Mutations of a nanobody designed against a DUF3658 domain-containing protein

The target was a DUF3658 domain-containing protein from Pseudomonadota, and the sequence used may represent a single domain of it. The site lay on a helical surface bordered by loops.

Target sequence: MSSTDALDNFILDAVDSSWQKVAMVVAKAITDQGLEFPKSEDDAEFVASRIRLLVQAGHLEAAGDVSNWRFSEIRRAAISAGAA

Starting binder, a 125-residue nanobody (VHH): EVQLLESGGGLVQPGGSLRLSCAASGRTSSILLQGWFRQAPGKGREFVATIIVAFGLPYYGDSVKGRFTISRDNSKNTAYLQMNSLRAEDTAVYYCAAGRDDSGSLSNEDAYKYWGQGTQVTVSS

Folding the sequences together gives this model.
């Protein structure tokens, strides 16, 4: 399992159907002792980029501009998103 | 295993200011949120303000926006609540709280595992 797969799973496990602050999810990820991050990148921005990709892939929904992650929210996407 | 020590409460006239402090000790690396709730006599506990420790990013309850400012000195593990333009309805016991937001809502009491003893703020003419 790659380190990005582990981070993506962490994000999905931390987010439920309720709206949550992206900044809080980022904070949880960068303080988790079991996750590894590219040493040449800002850890918070790396996590935010994975969240943005999970939104684009339809796994998460966003409220607000997810590129402005300090001021946006996410939740788990509805289970029927892939079927519609 | 995290202790929160509050200070700065007291009696103040309407329109006045107070600054509350909350010093965290123990296993402080485990906290992601530090903030305040308040409880007036006969009422439930109300969210006041919190800060996401990693980013210094503050959030406020609607009743205090524009009047209160939360900040943190990370070298001292201490949060501060600057309360300006105080009103009679701000009278309450103020509780410092810290936690990790396991519930997904940073304004919910359930996000906070550790609580201070409370400090009285009284706004009276």

Residues are numbered sequentially along each chain, not by an antibody scheme. The helical part of the target site comprised A23 to K28, I30, T31 and A44, and the loops contributed S18 to K21 and W69 to F71. All structures and effects on binding were computed from a model's assessment of the interface, and none was measured. Each trial mutated the baseline, meaning the best design up to that point, and was compared with it.

Trial 1. The binder received F55M and L57D in CDR2 and D101Y in CDR3. F55 had rested against target A23, V26, A27, I30, A44 and W69, and L57 against target R70. D101 had touched target M24 and made a backbone hydrogen bond to target K28. The variant showed a large loss of predicted affinity and was discarded. It could not be placed on the target with confidence. Removing a ring from a hydrophobic patch, charging a nonpolar position or adding bulk at 101 could each have been responsible.

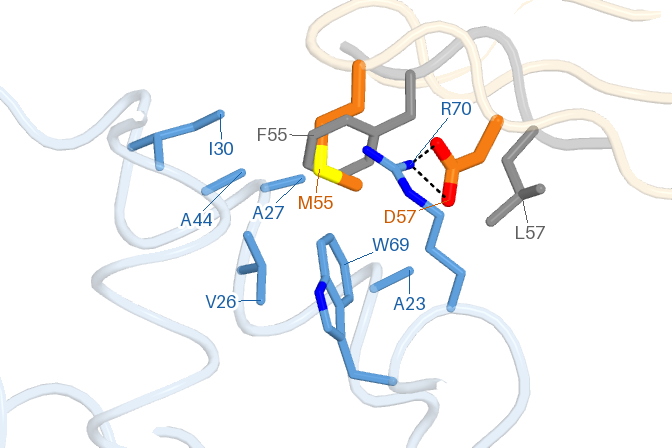
Close-up of F55M and L57D with target A23, V26, A27, I30, A44, W69 and R70, showing old side chains in gray, new ones in orange and target residues in blue. Throughout, dashed lines are the polar contacts of just the one model drawn; only those that persist from model to model count as bonds in the text.

Trial 2. G104S added a small polar side chain to CDR3, where the glycine had grazed target W19 and Q20. The variant was predicted to engage the target about as strongly as the baseline did, and was not kept. S104 formed no persistent contact, suggesting that it was tolerated at the rim without contributing.

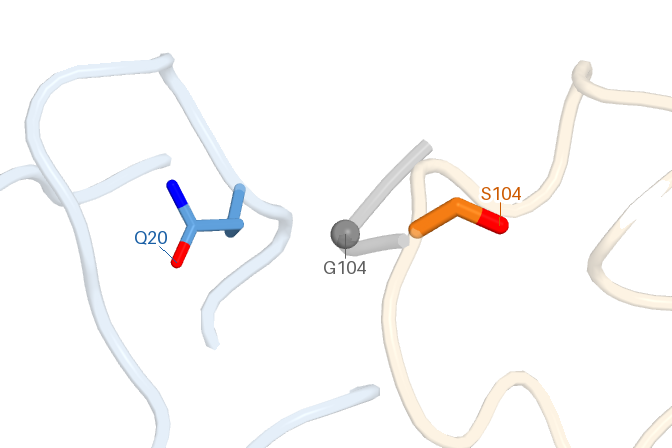
Close-up of G104S with target Q20.

Trial 3. D102W replaced a CDR3 aspartate that had only brushed target K28. The modelled interface bound worse, and the baseline stood. W102 lay against target M24 and made a backbone hydrogen bond to target K28. Binder L106 also reached M24, whereas binder L32 lost it. The bulky ring may have disturbed the packing around this methionine, although the new contacts did not themselves explain the decline.

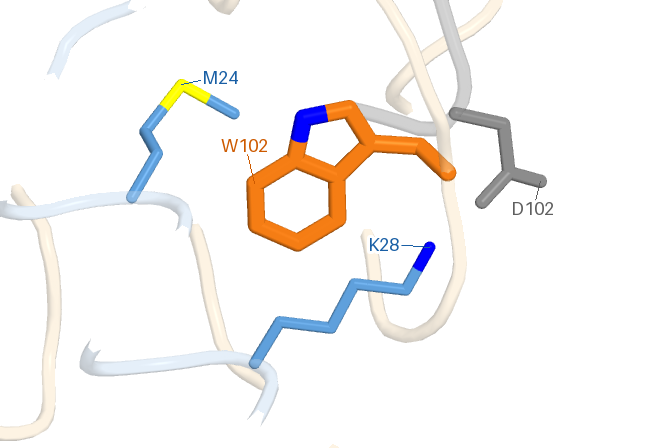
Close-up of D102W with target M24 and K28.

Trial 4. L32F enlarged a CDR1 leucine that had sat against target M24, K28 and T31. Predicted engagement faded sharply, and the mutation was dropped. No reliable binding arrangement emerged. Both residues are hydrophobic, so the likelier problem was shape: a rigid ring may not have fitted where leucine met the helix.

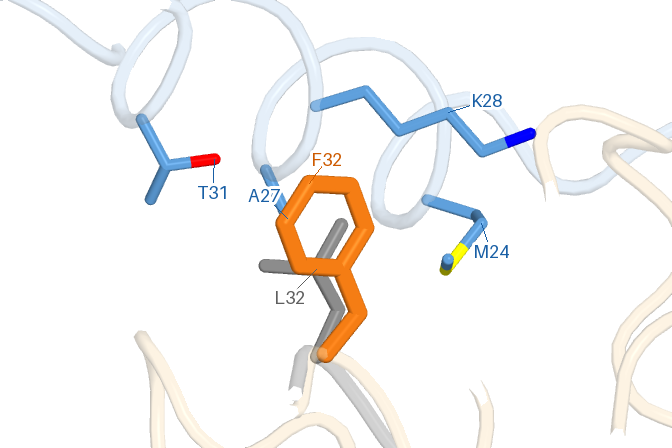
Close-up of L32F with target M24, A27, K28 and T31.

Trial 5. G56N altered the CDR2 position between F55 and L57, where the glycine had no lasting contact with the target. Predicted recognition was better, and the variant became the baseline. N56 also stayed clear of the target, so contacts did not account for the gain. Asparagine can adopt turn conformations that otherwise favor glycine while being less flexible, and it may have steadied the loop.

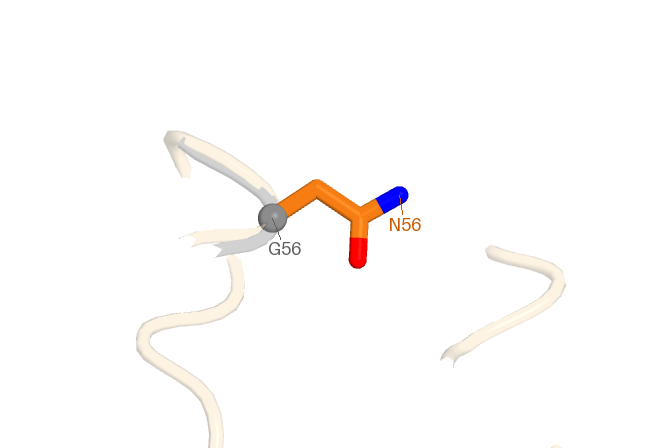
Close-up of G56N, with no target residue near enough to be drawn.

Trial 6. D101G removed a CDR3 side chain. In the new baseline, D101 had touched target M24 and K28 and made a backbone hydrogen bond to K28. With D101G in place, predicted binding was stronger, and the mutation was carried forward alongside G56N. G101 kept the hydrogen bond, binder D102 formed a salt bridge with target K28, and binder L106 met target M24. Glycine probably gave the loop the room or flexibility to settle against the helix.

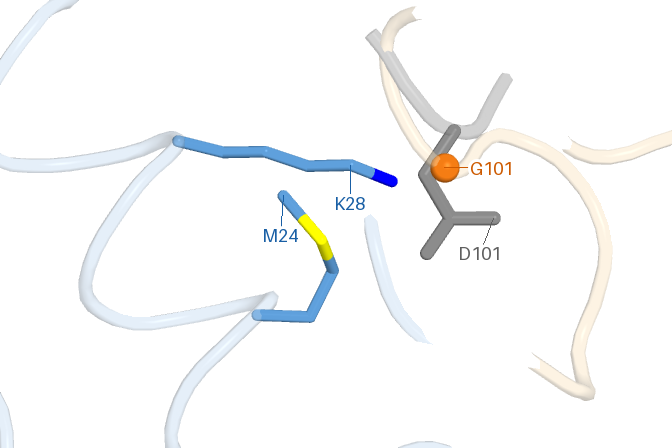
Close-up of D101G with target M24 and K28.

Trial 7. G104S was tried on this baseline, in which G104 had lightly touched target S18, W19 and Q20. Predicted affinity was about level, and the mutation was not adopted. S104 now rested on target Q20, but binder D102 lost its salt bridge to target K28. The two changes may have offset each other, or neither may have mattered much.

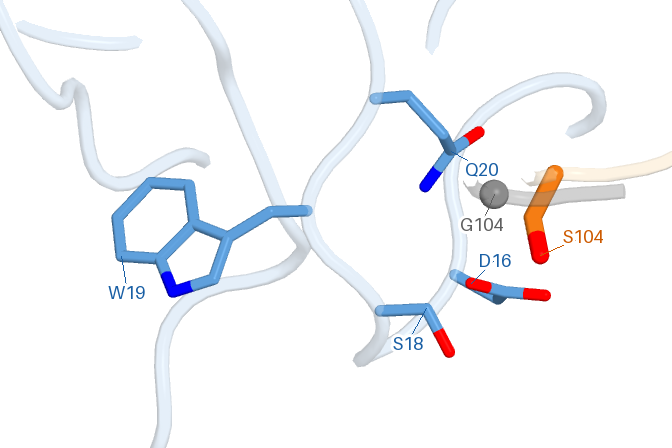
Close-up of G104S with target D16, S18, W19 and Q20.

Trial 8. L33V shortened a CDR1 side chain that had lain against target M24. The variant was computed to engage the target about as strongly as the baseline, which was retained. V33 still reached M24, so a smaller aliphatic group apparently sufficed to cover the methionine.

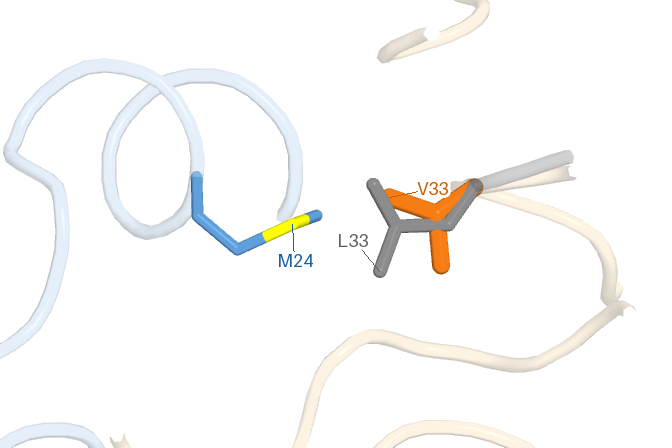
Close-up of L33V with target M24.

Trial 9. K113Y exchanged a charge for an aromatic ring near the end of CDR3, where the lysine had made no sustained target contact. The modelled interface bound essentially no differently, and the baseline was unchanged. Y113 likewise remained off the target, consistent with a position outside the binding surface.

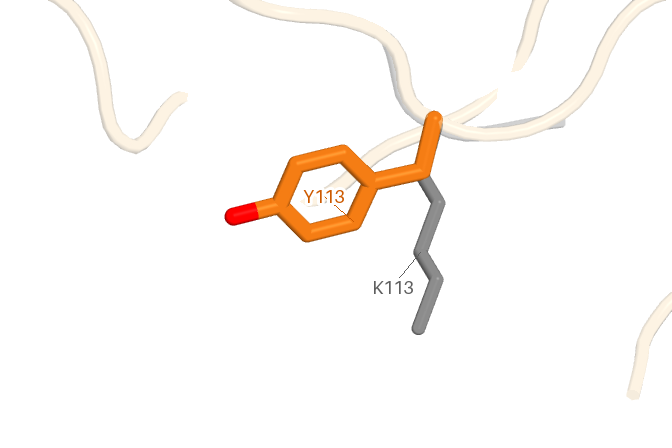
Close-up of K113Y, with no target residue near enough to be drawn.

Trial 10. G101F put a large ring on the CDR3 glycine whose backbone had hydrogen-bonded to target K28. Predicted engagement fell steeply, and the variant was set aside. F101 only skimmed target M24 and K28, and the hydrogen bond disappeared. So did the salt bridge from binder D102 to K28 and the contact of binder L106 with M24. The ring probably kept CDR3 from approaching the helix closely.

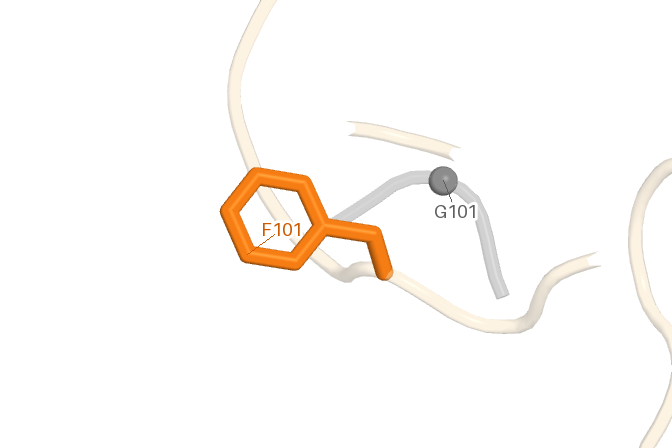
Close-up of G101F with the old binder laid onto the new pose and no target residue near enough to be drawn.

Trial 11. I52P replaced a CDR2 isoleucine that had covered target A23 and M24. Predicted recognition was much poorer, and the mutation was not kept. P52 retained only M24. Binder L32 lost M24, and binder Y59 lost a hydrogen bond to the backbone of target R70. Proline has less reach and restricts the backbone, so it may have both uncovered A23 and distorted CDR2.

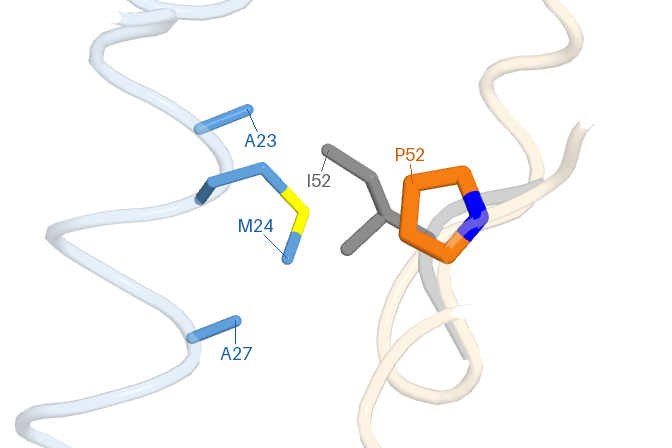
Close-up of I52P with target A23, M24 and A27.

Trial 12. I52Y and F55W in CDR2 were combined with D102A in CDR3. I52 had contacted target A23 and M24, F55 had contacted target V26, A27, I30, A44 and W69, and D102 had formed the salt bridge with target K28. With these mutations in place, predicted binding was far weaker, and the baseline stood. The model found no dependable placement for the binder. Two enlarged side chains may have overcrowded the helix face, but their effects could not be separated from each other or from that of D102A.

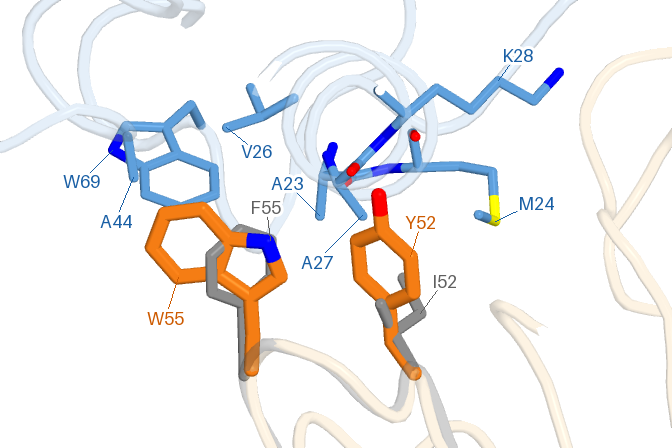
Close-up of F55W and I52Y, with the variant laid onto the earlier design's pose, beside target A23, M24, V26, A27, K28, A44 and W69.

Trial 13. L57T introduced a shorter, more polar residue in CDR2, where the leucine had leaned on target R70. The result was a large loss of predicted affinity, and the variant was discarded. T57 made only glancing contact with target R70 and F71. Arginine offers a nonpolar stem as well as a charged tip, and threonine was probably too short and polar to cover it as leucine had.

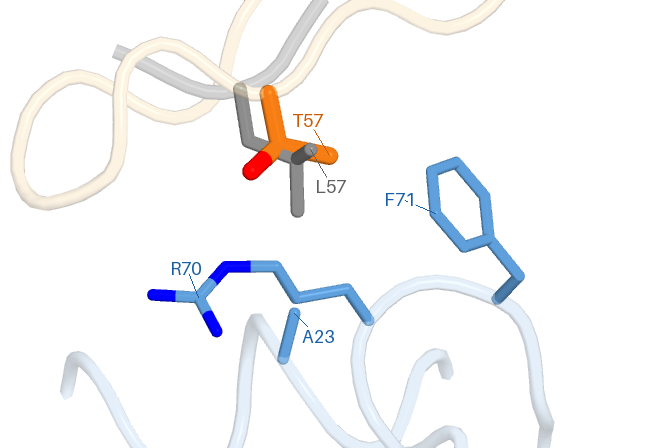
Close-up of L57T with target A23, R70 and F71.

Trial 14. L33K placed a positive charge at the CDR1 position adjoining target M24. The variant was predicted to engage the target far less strongly than the baseline, and was dropped. K33 still touched M24, but binder D102 lost its salt bridge to target K28. That bridge had also vanished in trial 7 without penalty, so a likelier cause was the cost of holding a charge against a nonpolar surface that had accepted both leucine and valine.

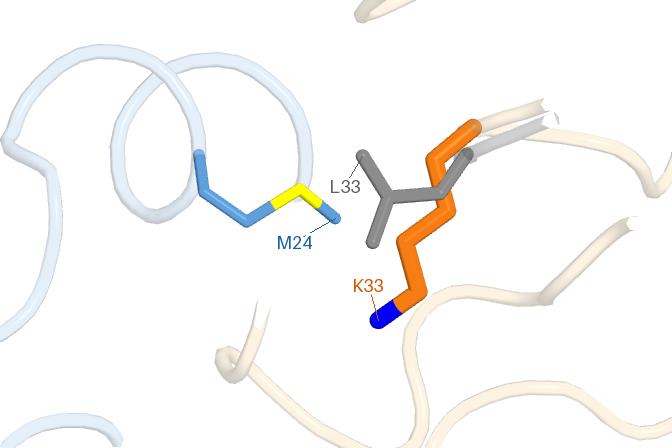
Close-up of L33K with target M24.

Trial 15. L33V in CDR1 was combined with G104S and K113Y in CDR3. L33 had touched target M24, G104 had grazed target S18, W19 and Q20, and K113 had lain off the interface. The modelled interface bound better, and all three mutations entered the baseline. V33 kept M24, S104 rested on Q20, and Y113 remained clear of the target. Binder S103 gained a contact with Q20 and a backbone-to-backbone hydrogen bond with target K21, while binder L32 lost M24 and the D102 salt bridge opened. Each mutation alone had been neutral on the same baseline, so the gain belonged to the combination, which may have seated CDR3 against the target loop.

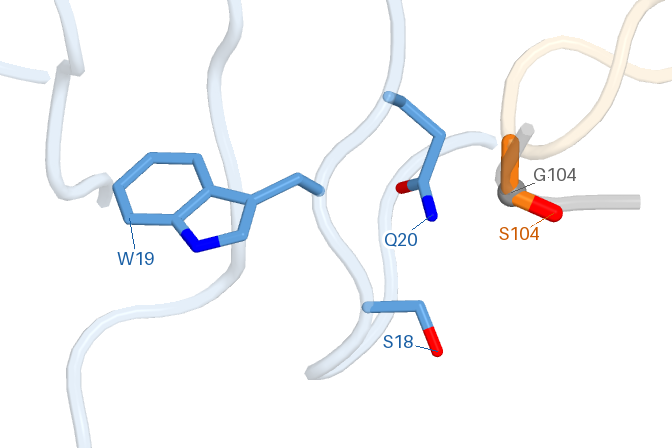
Close-up of G104S with target S18, W19 and Q20.

Trial 16. Y59G removed a CDR2 ring that had lain against target K21. Predicted engagement faded markedly, and the mutation was not adopted. G59 had no stable target contact. Binder L57 lost target F71, and binder S103 lost both Q20 and its hydrogen bond to K21. The return of the L32 contact with target M24 and the D102 salt bridge did not compensate. The tyrosine probably helped hold this edge of the interface together.

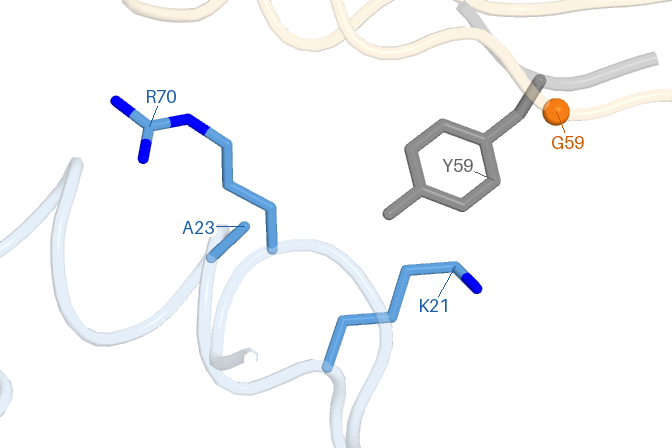
Close-up of Y59G with target K21, A23 and R70.

Trial 17. G101D restored the starting aspartate at the CDR3 position whose backbone had hydrogen-bonded to target K28. Predicted recognition was much poorer, and glycine was retained. D101 kept that bond and binder L32 regained target M24, but binder L57 lost target F71 and binder S103 lost its contacts with target Q20 and K21. Together with trials 6 and 10, this suggested that CDR3 fitted best with no side chain at 101.

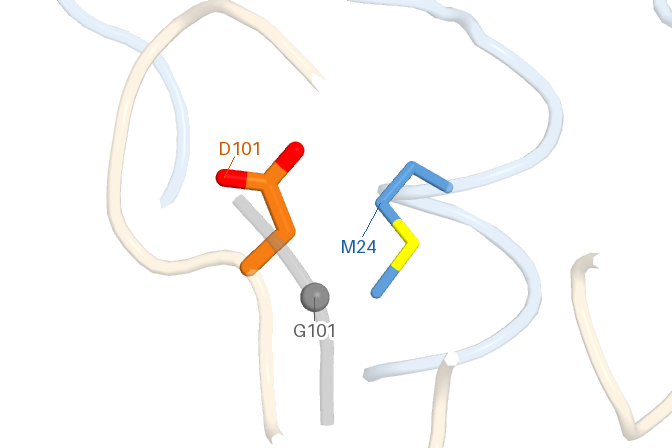
Close-up of G101D with target M24.

The best design overall was that of trial 15, carrying L33V, G56N, D101G, G104S and K113Y. It was predicted to bind far better than the starting nanobody, and its interface was modelled with confidence.

Final sequence: EVQLLESGGGLVQPGGSLRLSCAASGRTSSILVQGWFRQAPGKGREFVATIIVAFNLPYYGDSVKGRFTISRDNSKNTAYLQMNSLRAEDTAVYYCAAGRGDSSSLSNEDAYYYWGQGTQVTVSS

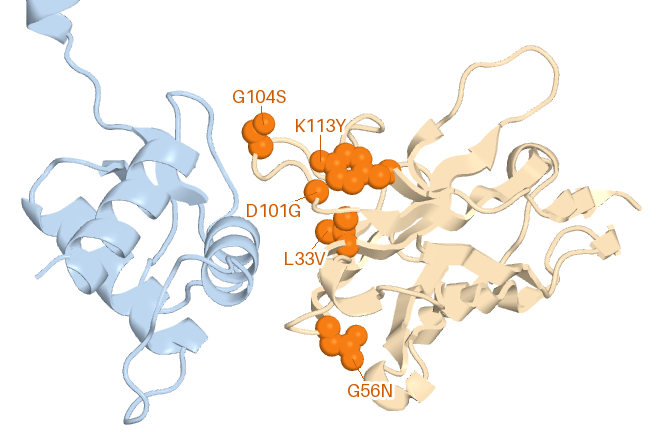
The whole final complex, with the target in pale blue, the binder in pale orange and the side chains that differ from the start as orange spheres.

The predictions favored closely fitted hydrophobic side chains over the target's helical face. Binder F55 covered target A23, V26, A27, I30, A44 and W69, although it was never mutated alone. Binder I52 covered A23 and M24, leucine or valine at 33 and L106 also met M24, and L32 lay against K28 and T31. At the target loops, the predictions favored leucine at binder position 57 against R70 and F71, and tyrosine at 59 against K21.

In CDR3, the models favored glycine at 101, with a backbone hydrogen bond to target K28, and small polar residues at 103 and 104 beside target Q20, with S103 bonding to the K21 backbone. The salt bridge from D102 was dispensable. N56 helped without touching the target, whereas V33, S104 and Y113 helped only in combination. The predictions disfavored aromatic bulk at binder positions 32, 101 and 102, lysine at 33, aspartate at 101, proline at 52, and the shorter residues tried at 57 and 59.